A phenylalanine, flanked by an arginine and a lysine, stood out at the site where an antibody Fv was modelled against the omega subunit of DNA-directed RNA polymerase from Planctomycetota. Every structure here was predicted, and every effect on binding was judged by computation from the modelled interface, with nothing measured.

Target: MIEALKSDEIVNKVGGRFKLTALIQKRMLELMDGARPLIERDDRMTDLEVVIQEVLQDKLTIDYAASGLAEPE

Starting Fv: VH: EVQLVESGGGLVQPGRSLTLSCGASGFTFSSYEMHWVRQAPGKGLEWVSGIEHDGSDTGYADSVKGRFIISRDNAKNSLYLHMRSLTAEDTALYYCAKLPFPFDSDEDAESYWGQGTLVTVSS VL: QSVLTQPPSVSAAPGQKVAISCSGSTSNIGHFDVSWYQQFPGTAPKLLLYDNNKRASGIPDRFSGSKSGTSATLGITGLQTGDEAVYFCSTGDLRRQGILFGGGTKLTVL

In silico complex, binder last:
Amino acid sequence: MIEALKSDEIVNKVGGRFKLTALIQKRMLELMDGARPLIERDDRMTDLEVVIQEVLQDKLTIDYAASGLAEPE
Amino acid sequence: EVQLVESGGGLVQPGRSLTLSCGASGFTFSSYEMHWVRQAPGKGLEWVSGIEHDGSDTGYADSVKGRFIISRDNAKNSLYLHMRSLTAEDTALYYCAKLPFPFDSDEDAESYWGQGTLVTVSS
Amino acid sequence: QSVLTQPPSVSAAPGQKVAISCSGSTSNIGHFDVSWYQQFPGTAPKLLLYDNNKRASGIPDRFSGSKSGTSATLGITGLQTGDEAVYFCSTGDLRRQGILFGGGTKLTVL
Repeated sequence: MIEALKSDEIVNKVGGRFKLTALIQKRMLELMDGARPLIERDDRMTDLEVVIQEVLQDKLTIDYAASGLAEPE
Repeated sequence: EVQLVESGGGLVQPGRSLTLSCGASGFTFSSYEMHWVRQAPGKGLEWVSGIEHDGSDTGYADSVKGRFIISRDNAKNSLYLHMRSLTAEDTALYYCAKLPFPFDSDEDAESYWGQGTLVTVSS
Repeated sequence: QSVLTQPPSVSAAPGQKVAISCSGSTSNIGHFDVSWYQQFPGTAPKLLLYDNNKRASGIPDRFSGSKSGTSATLGITGLQTGDEAVYFCSTGDLRRQGILFGGGTKLTVL
């Protein structure tokens, strides 16, 4: 198990464990389709490790996880 | 003694709605994620839905997403499953459960399950 | 078809041992810890093991677990007729919300 997935930090950044799962699914699919990582990627990192670091480094937002929700400015 | 008691199951026609309830006692219900797990007759277990301890986040299996709504009332130690647009594929014994969750670090994990409430969806 | 694959049945004589396998993939067992449940006919499941190899409260040490790569194994030694039940593995999956269960393995002690 990747230890970061067990921490309150990543869950709190996303707003819930079920939201975290949905975010991981969405971002994994984007990376598999050729999207650029939003962090510096080590050659040894899996797509999952990239997504986790994108979350931990605040490169993905709660609005991203919700997909299609736009907040008024 | 920990108890989870499901109710609200029954025979319903396809396309109808049904609400399941689960009463909890013997543990601090408001401290834990809670889950619904179902088991079709003679089949295995299928996770249906889960809800965070405070109700702030919910999750659903793909097979029920958009049709089922999980909720809880911590003041009443109660868990609910609101089921809409039922089909024969939803026929199962529905368990209310506290389980080890894969994204959770539990050093002394325990599980609590009720006895289940049967939902039969048939013409 | 269950995402987590278990043999449909296994059997052994009293006093012997068995191993029940649970085969998954990188997206589930490869990333998440495994739990095991025991279910007797007509009753709710009961947690046996969590975190791959930790026994739940009250579970005797003849129940053991391990995980290697994308597979997990439940081991039962000193089989008793009272161990006849269905055994389910369980874990998370990166491609789905919530909890996956294996298809279950019926243990017959004869």

Numbering runs sequentially along each chain. Antibody residues are marked VH or VL, and unmarked residues belong to the target.

## Round 1: VL 96

VL Arg96Phe replaced a CDR-L3 arginine that only grazed Thr21 and Gln25. The variant ranked level with the start and was dropped. The ring merely brushed Thr21, suggesting that neither side chain contributed much.

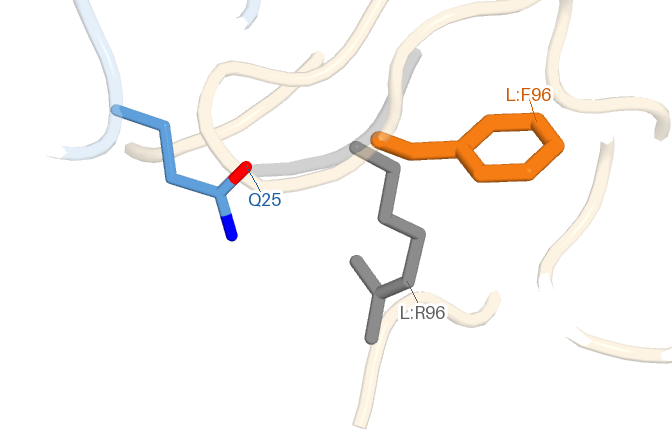
VL Arg96Phe near Gln25, with the old side chain gray, the new one orange and the target blue. Here and below, any dashes link polar atoms that lie close in one sampled model; some don't hold up in repeat predictions, and the text doesn't count them.

## Round 2: VH 103 and VL 31

VH Phe103Pro changed a CDR-H3 residue that lay against Leu5, Arg17 and Thr21 and hydrogen-bonded to Arg17 through its backbone. VL His31Tyr changed a CDR-L1 residue resting on Leu48. The ranking held steady, and neither was kept. Proline retained all but the Thr21 contact, and tyrosine still met Leu48. The loss of a salt bridge from VH Asp104 to Arg17, and of hydrogen bonds elsewhere, had no evident cost.

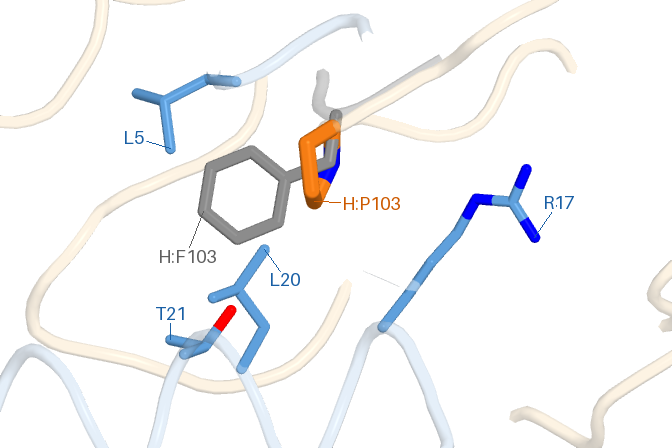
VH Phe103Pro with Leu5, Arg17, Leu20 and Thr21.

## Round 3: VH 103

VH Phe103Leu altered the same neighbour of Leu5, Arg17 and Thr21 on its own. It ranked about the same, so the start stood. Leucine settled on Ile24 instead, and VL Asp33 lost its salt bridge to Lys6. This position apparently accepted several nonpolar shapes.

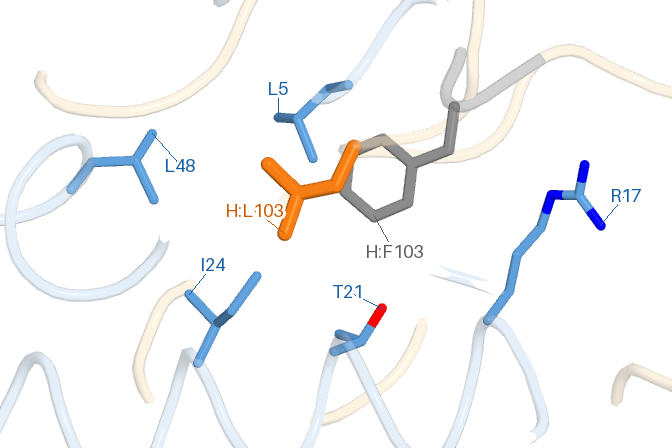
VH Phe103Leu among Leu5, Arg17, Thr21, Ile24 and Leu48.

## Round 4: VH 50 and VL 96

VH Gly50Trp enlarged a CDR-H2 residue at the edge of Phe18, while VL Arg96Asn shortened the arginine near Thr21 and Gln25. The pair ranked worse and was discarded. No reliable pose emerged. Tryptophan may have crowded Phe18, but the two edits could not be separated.

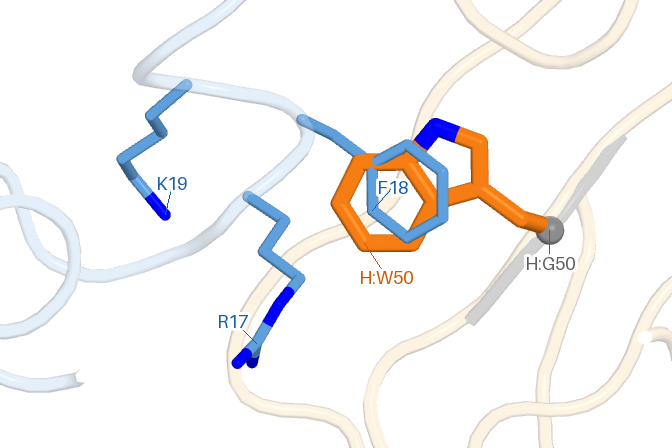
VH Gly50Trp laid onto the earlier design's pose, beside Arg17, Phe18 and Lys19.

## Round 5: VH 52 and VL 33

VH Glu52His removed a CDR-H2 acid that formed a salt bridge with Arg17, hydrogen-bonded to its backbone and leaned on Phe18. VL Asp33Thr removed the CDR-L1 partner of Lys6. The ranking barely moved, and both were set aside. In a shifted pose, histidine skimmed Val11, Arg17 and Phe18, and threonine found no lasting partner. VH Glu33 took over the pairing with Arg17, perhaps compensating, and VL His31 moved from Leu48 to Met28 and Met32.

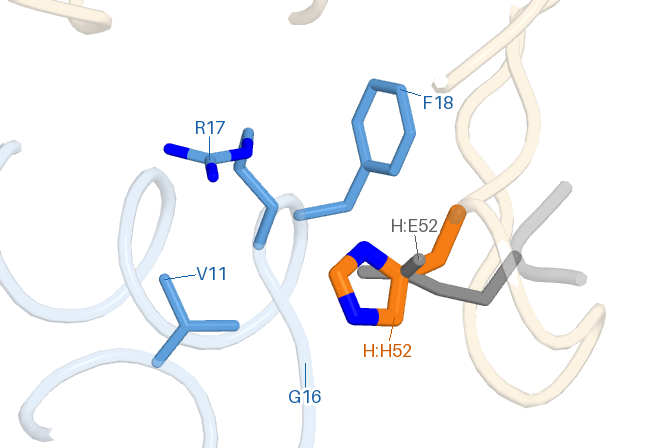
VH Glu52His with Val11, Gly16, Arg17 and Phe18.

## Round 6: VL 92 and 95

Two edits fell in CDR-L3: VL Gly92Leu, at a residue with no stable target contact, and VL Arg95Leu, at one whose backbone hydrogen-bonded to Gln25. Together they ranked better and became the best design so far. VL Leu95 kept that bond and reached Leu29, while VL Leu92 still had no consistent contact. Added nonpolar packing or a less flexible loop could have helped, though neither edit could be credited alone.

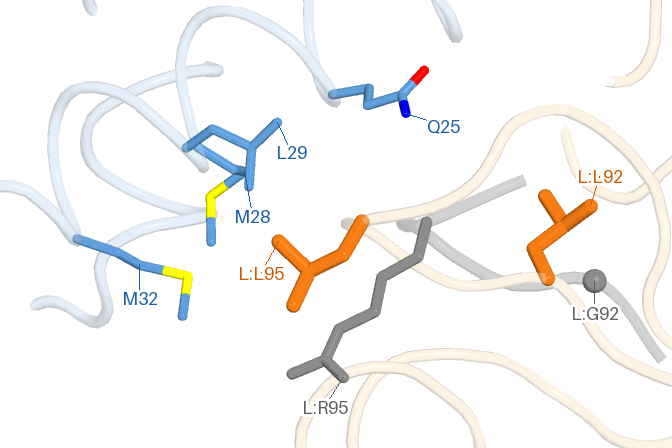
VL Arg95Leu and VL Gly92Leu with Gln25, Met28, Leu29 and Met32.

## Round 7: VL 31

VL His31Arg lengthened the CDR-L1 side chain that sat on Leu48. This design ranked better and was carried forward. The pose shifted, laying the arginine against Met28 and Met32. VL Phe32 now met Met28, VL Leu92 met Thr21 and VH Phe103 met Ile24, although the Lys6 salt bridge and the VL Leu95 bond to Gln25 disappeared. Arginine's long aliphatic stem probably suited the methionines, and the broader packing may have outweighed the polar losses.

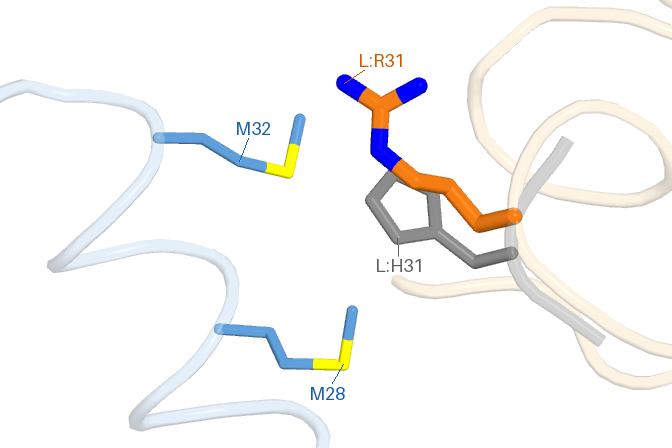
VL His31Arg with Met28 and Met32, the old binder laid onto the new pose.

## Round 8: VL 32

VL Phe32His put a smaller, more polar ring at a CDR-L1 position that rested on Met28. It ranked far worse than the best design so far and was rejected. Histidine made no lasting contact, the pose moved, VH Glu52 lost its salt bridge to Arg17, and VH His35 left Phe18. The nonpolar ring against methionine had likely helped hold the whole Fv in place.

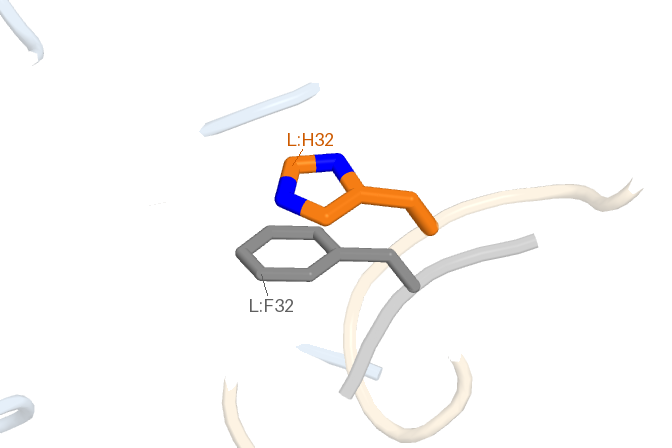
VL Phe32His with the old binder laid onto the new pose and no target residue close enough to draw.

## Round 9: VL 97

VL Gln97Leu replaced a CDR-L3 amide that by now only brushed Ala22 and Gln25. The result ranked worse, so glutamine stayed. Leucine lay against Thr21, and VL Leu94 gained a contact with Gln25. These added contacts did not explain the decline.

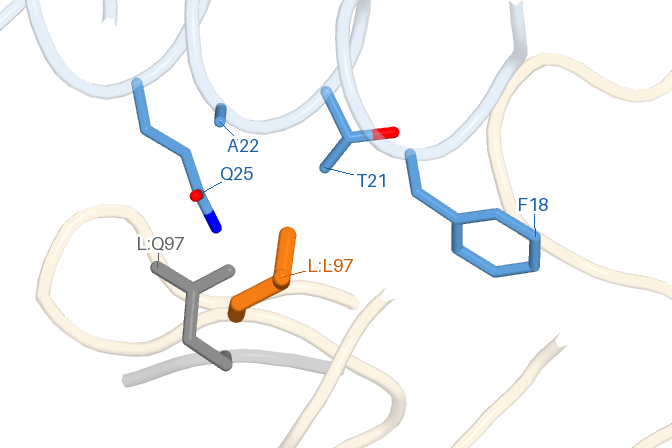
VL Gln97Leu with Phe18, Thr21, Ala22 and Gln25.

## Round 10: VH 50 and 51

VH Gly50Leu and VH Ile51Gly changed adjacent CDR-H2 residues, both on the fringe of Phe18. The ranking was essentially unchanged, and the pair was not adopted. In a shifted pose, leucine pressed on Phe18 and glycine had no steady partner. VH His35 and VH Trp47 lost their hold on that ring, so one set of contacts seemed to replace another.

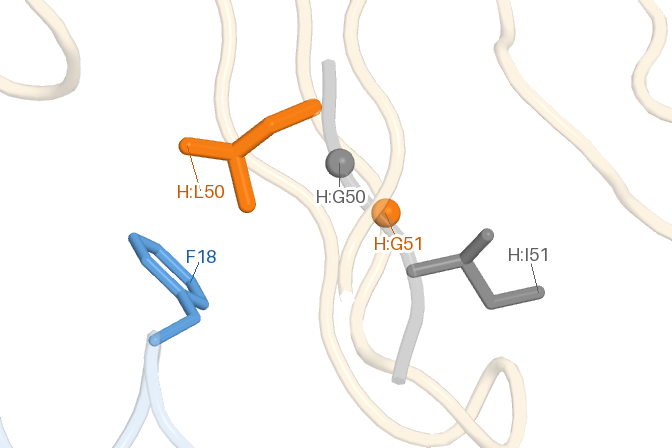
VH Gly50Leu and VH Ile51Gly beside Phe18.

## Round 11: VL 95

VL Leu95Arg restored the original residue where leucine had been touching Leu29. It ranked better and took over as the best design so far. Arginine touched Leu29 too, so the contacts did not account for the gain. Its stem may have supplied the packing while its charged tip suited the solvent. In this background, the leucine from round 6 was unnecessary.

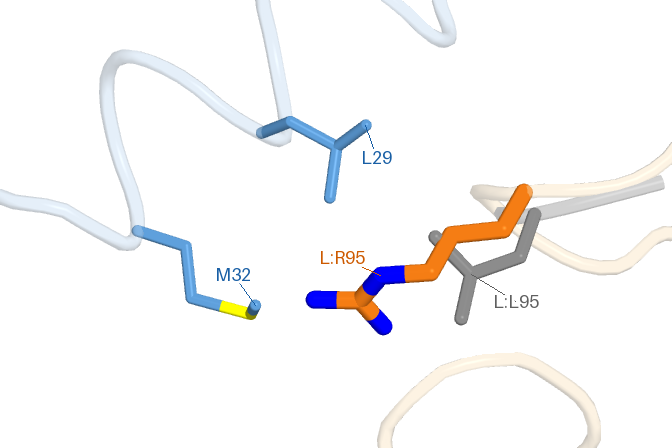
VL Leu95Arg with Leu29 and Met32.

## Round 12: VH 51

VH Ile51Val trimmed a side chain in marginal contact with Phe18. The variant ranked no differently and was left behind. Valine was just as peripheral, so the missing carbon probably mattered little.

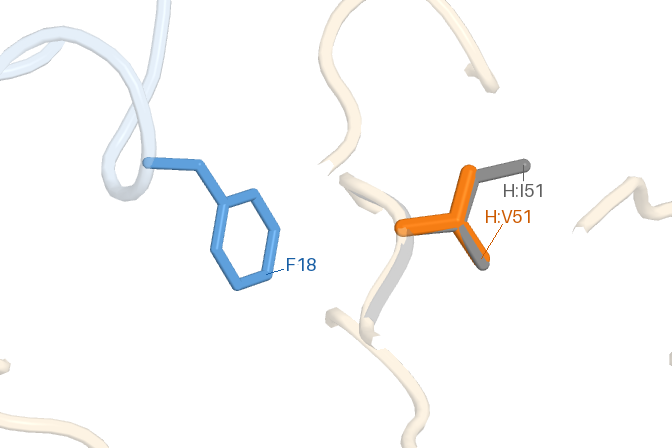
VH Ile51Val near Phe18.

## Round 13: VL 94

VL Leu94Thr made a CDR-L3 residue smaller and more polar where it nestled against Met28, Leu29 and Met32. The design ranked far worse, and leucine was retained. The pose changed, leaving threonine against Ile24, Met28 and Leu48 and pulling VL Arg31 off Met28. Leucine's reach and nonpolar surface had probably anchored the loop on this helix.

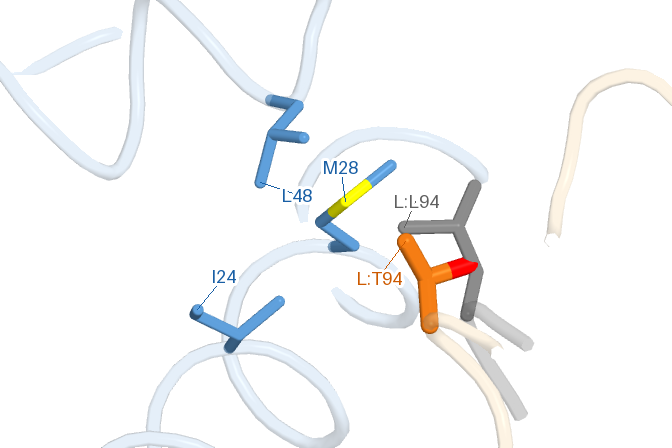
VL Leu94Thr with Ile24, Met28 and Leu48, the old binder laid onto the new pose.

## Round 14: VH 107

VH Glu107Asp shortened a CDR-H3 acid with no persistent target contact. It tied with the best design so far and was not kept. Aspartate preserved the charge and likewise found no partner, which presumably explained the tie.

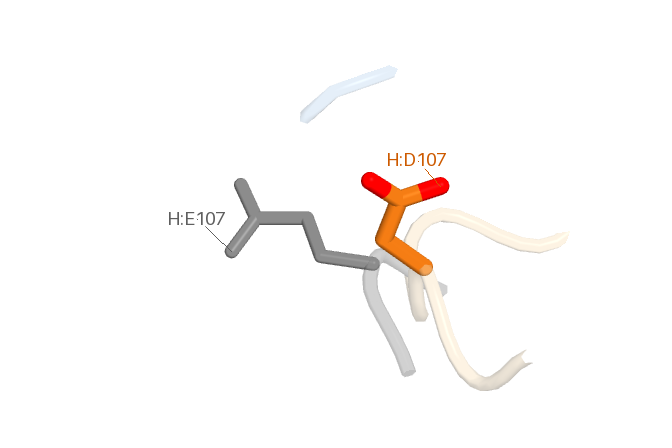
VH Glu107Asp, with no target residue close enough to draw.

## Round 15: VH 101 and 105

In CDR-H3, VH Phe101Tyr added a hydroxyl to a ring lying on Arg17 and Phe18. VH Ser105Asn replaced a residue that touched Lys6 and Ser7 and hydrogen-bonded to Asp8. The ranking stayed about where it was, and neither edit went forward. Tyrosine kept both contacts and added Thr21, whereas asparagine only skimmed Met1, Leu5, Lys6, Asp8 and Arg17. A gain and a loss may have cancelled.

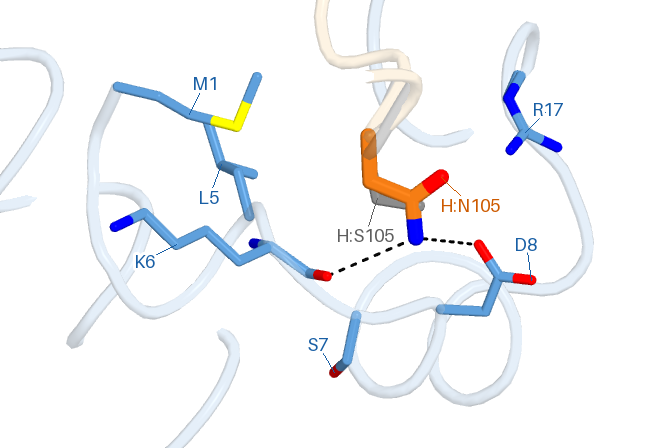
VH Ser105Asn with Met1, Leu5, Lys6, Ser7, Asp8 and Arg17.

## Round 16: VH 50

VH Gly50Thr placed a small branched side chain where glycine scarcely reached Phe18. It ranked much the same, so glycine remained. Threonine met the ring, but VH His35 and VH Trp47 again lost it. VH Glu52 exchanged its Arg17 salt bridge for hydrogen bonds to the backbone of Phe18 and Lys19. As with leucine, filling this space seemed only to rearrange contacts.

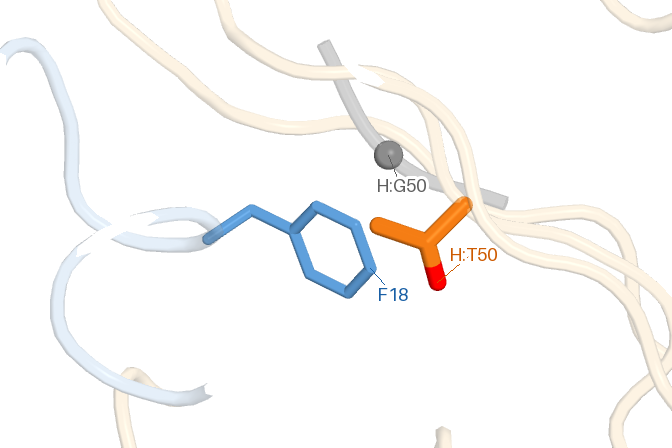
VH Gly50Thr beside Phe18.

## Round 17: VH 58

VH Thr58Val swapped a hydroxyl for a methyl at a CDR-H2 residue that grazed Phe18. The ranking showed no real change, and the edit was dropped. The similarly shaped valine grazed the same ring, suggesting that polarity mattered little here.

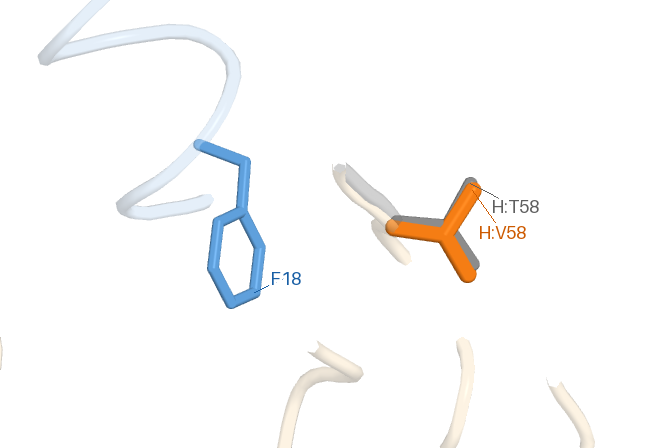
VH Thr58Val near Phe18.

## The resulting design

The best design overall came from round 11 and differed from the start by VL His31Arg and VL Gly92Leu. It ranked far better than the start, with moderate confidence in its predicted interface.

Final Fv: VH: EVQLVESGGGLVQPGRSLTLSCGASGFTFSSYEMHWVRQAPGKGLEWVSGIEHDGSDTGYADSVKGRFIISRDNAKNSLYLHMRSLTAEDTALYYCAKLPFPFDSDEDAESYWGQGTLVTVSS VL: QSVLTQPPSVSAAPGQKVAISCSGSTSNIGRFDVSWYQQFPGTAPKLLLYDNNKRASGIPDRFSGSKSGTSATLGITGLQTGDEAVYFCSTLDLRRQGILFGGGTKLTVL

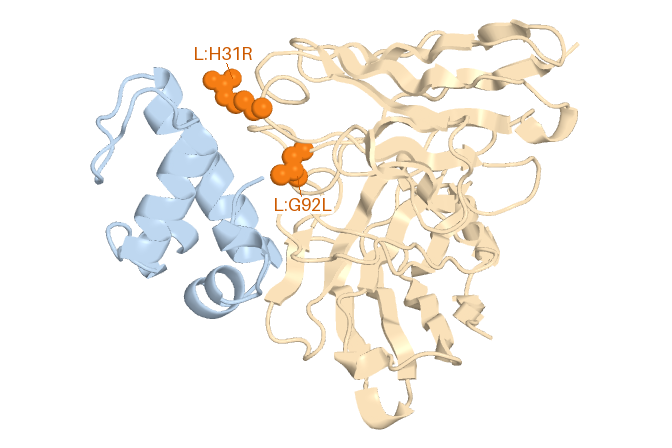
The whole final complex, with the target pale blue, the binder pale orange and the side chains that differ from the start as orange spheres.

## What the predictions favored

The predictions favored nonpolar cover over Met28, Leu29 and Met32, supplied by an aromatic ring at VL 32, leucine at VL 94 and long arginine side chains at VL 31 and 95. In the final model, VL Arg31 also paired with Asp47, VL Leu92 rested on Thr21, and the CDR-L3 backbone hydrogen-bonded to Gln25.

Phe18 sat among VH His35, VH Trp47 and VH Phe101, while the acids VH Glu52 and VH Asp57 paired with Arg17 and Lys19 and bonded to the target backbone. VH Asp57 was never edited, and losing VH Glu52 was tolerated in a variant where another acid reached Arg17. VH 103 accepted varied nonpolar residues in the starting pose.

The clearest things to avoid were smaller, more polar residues at VL 32 and VL 94. Leucine at VL 97 was also disfavored, and tryptophan at VH 50 remained suspect, having been tried only in a pair. Moderate extra bulk beside Phe18 and conservative swaps at the margins brought no predicted gain in binding.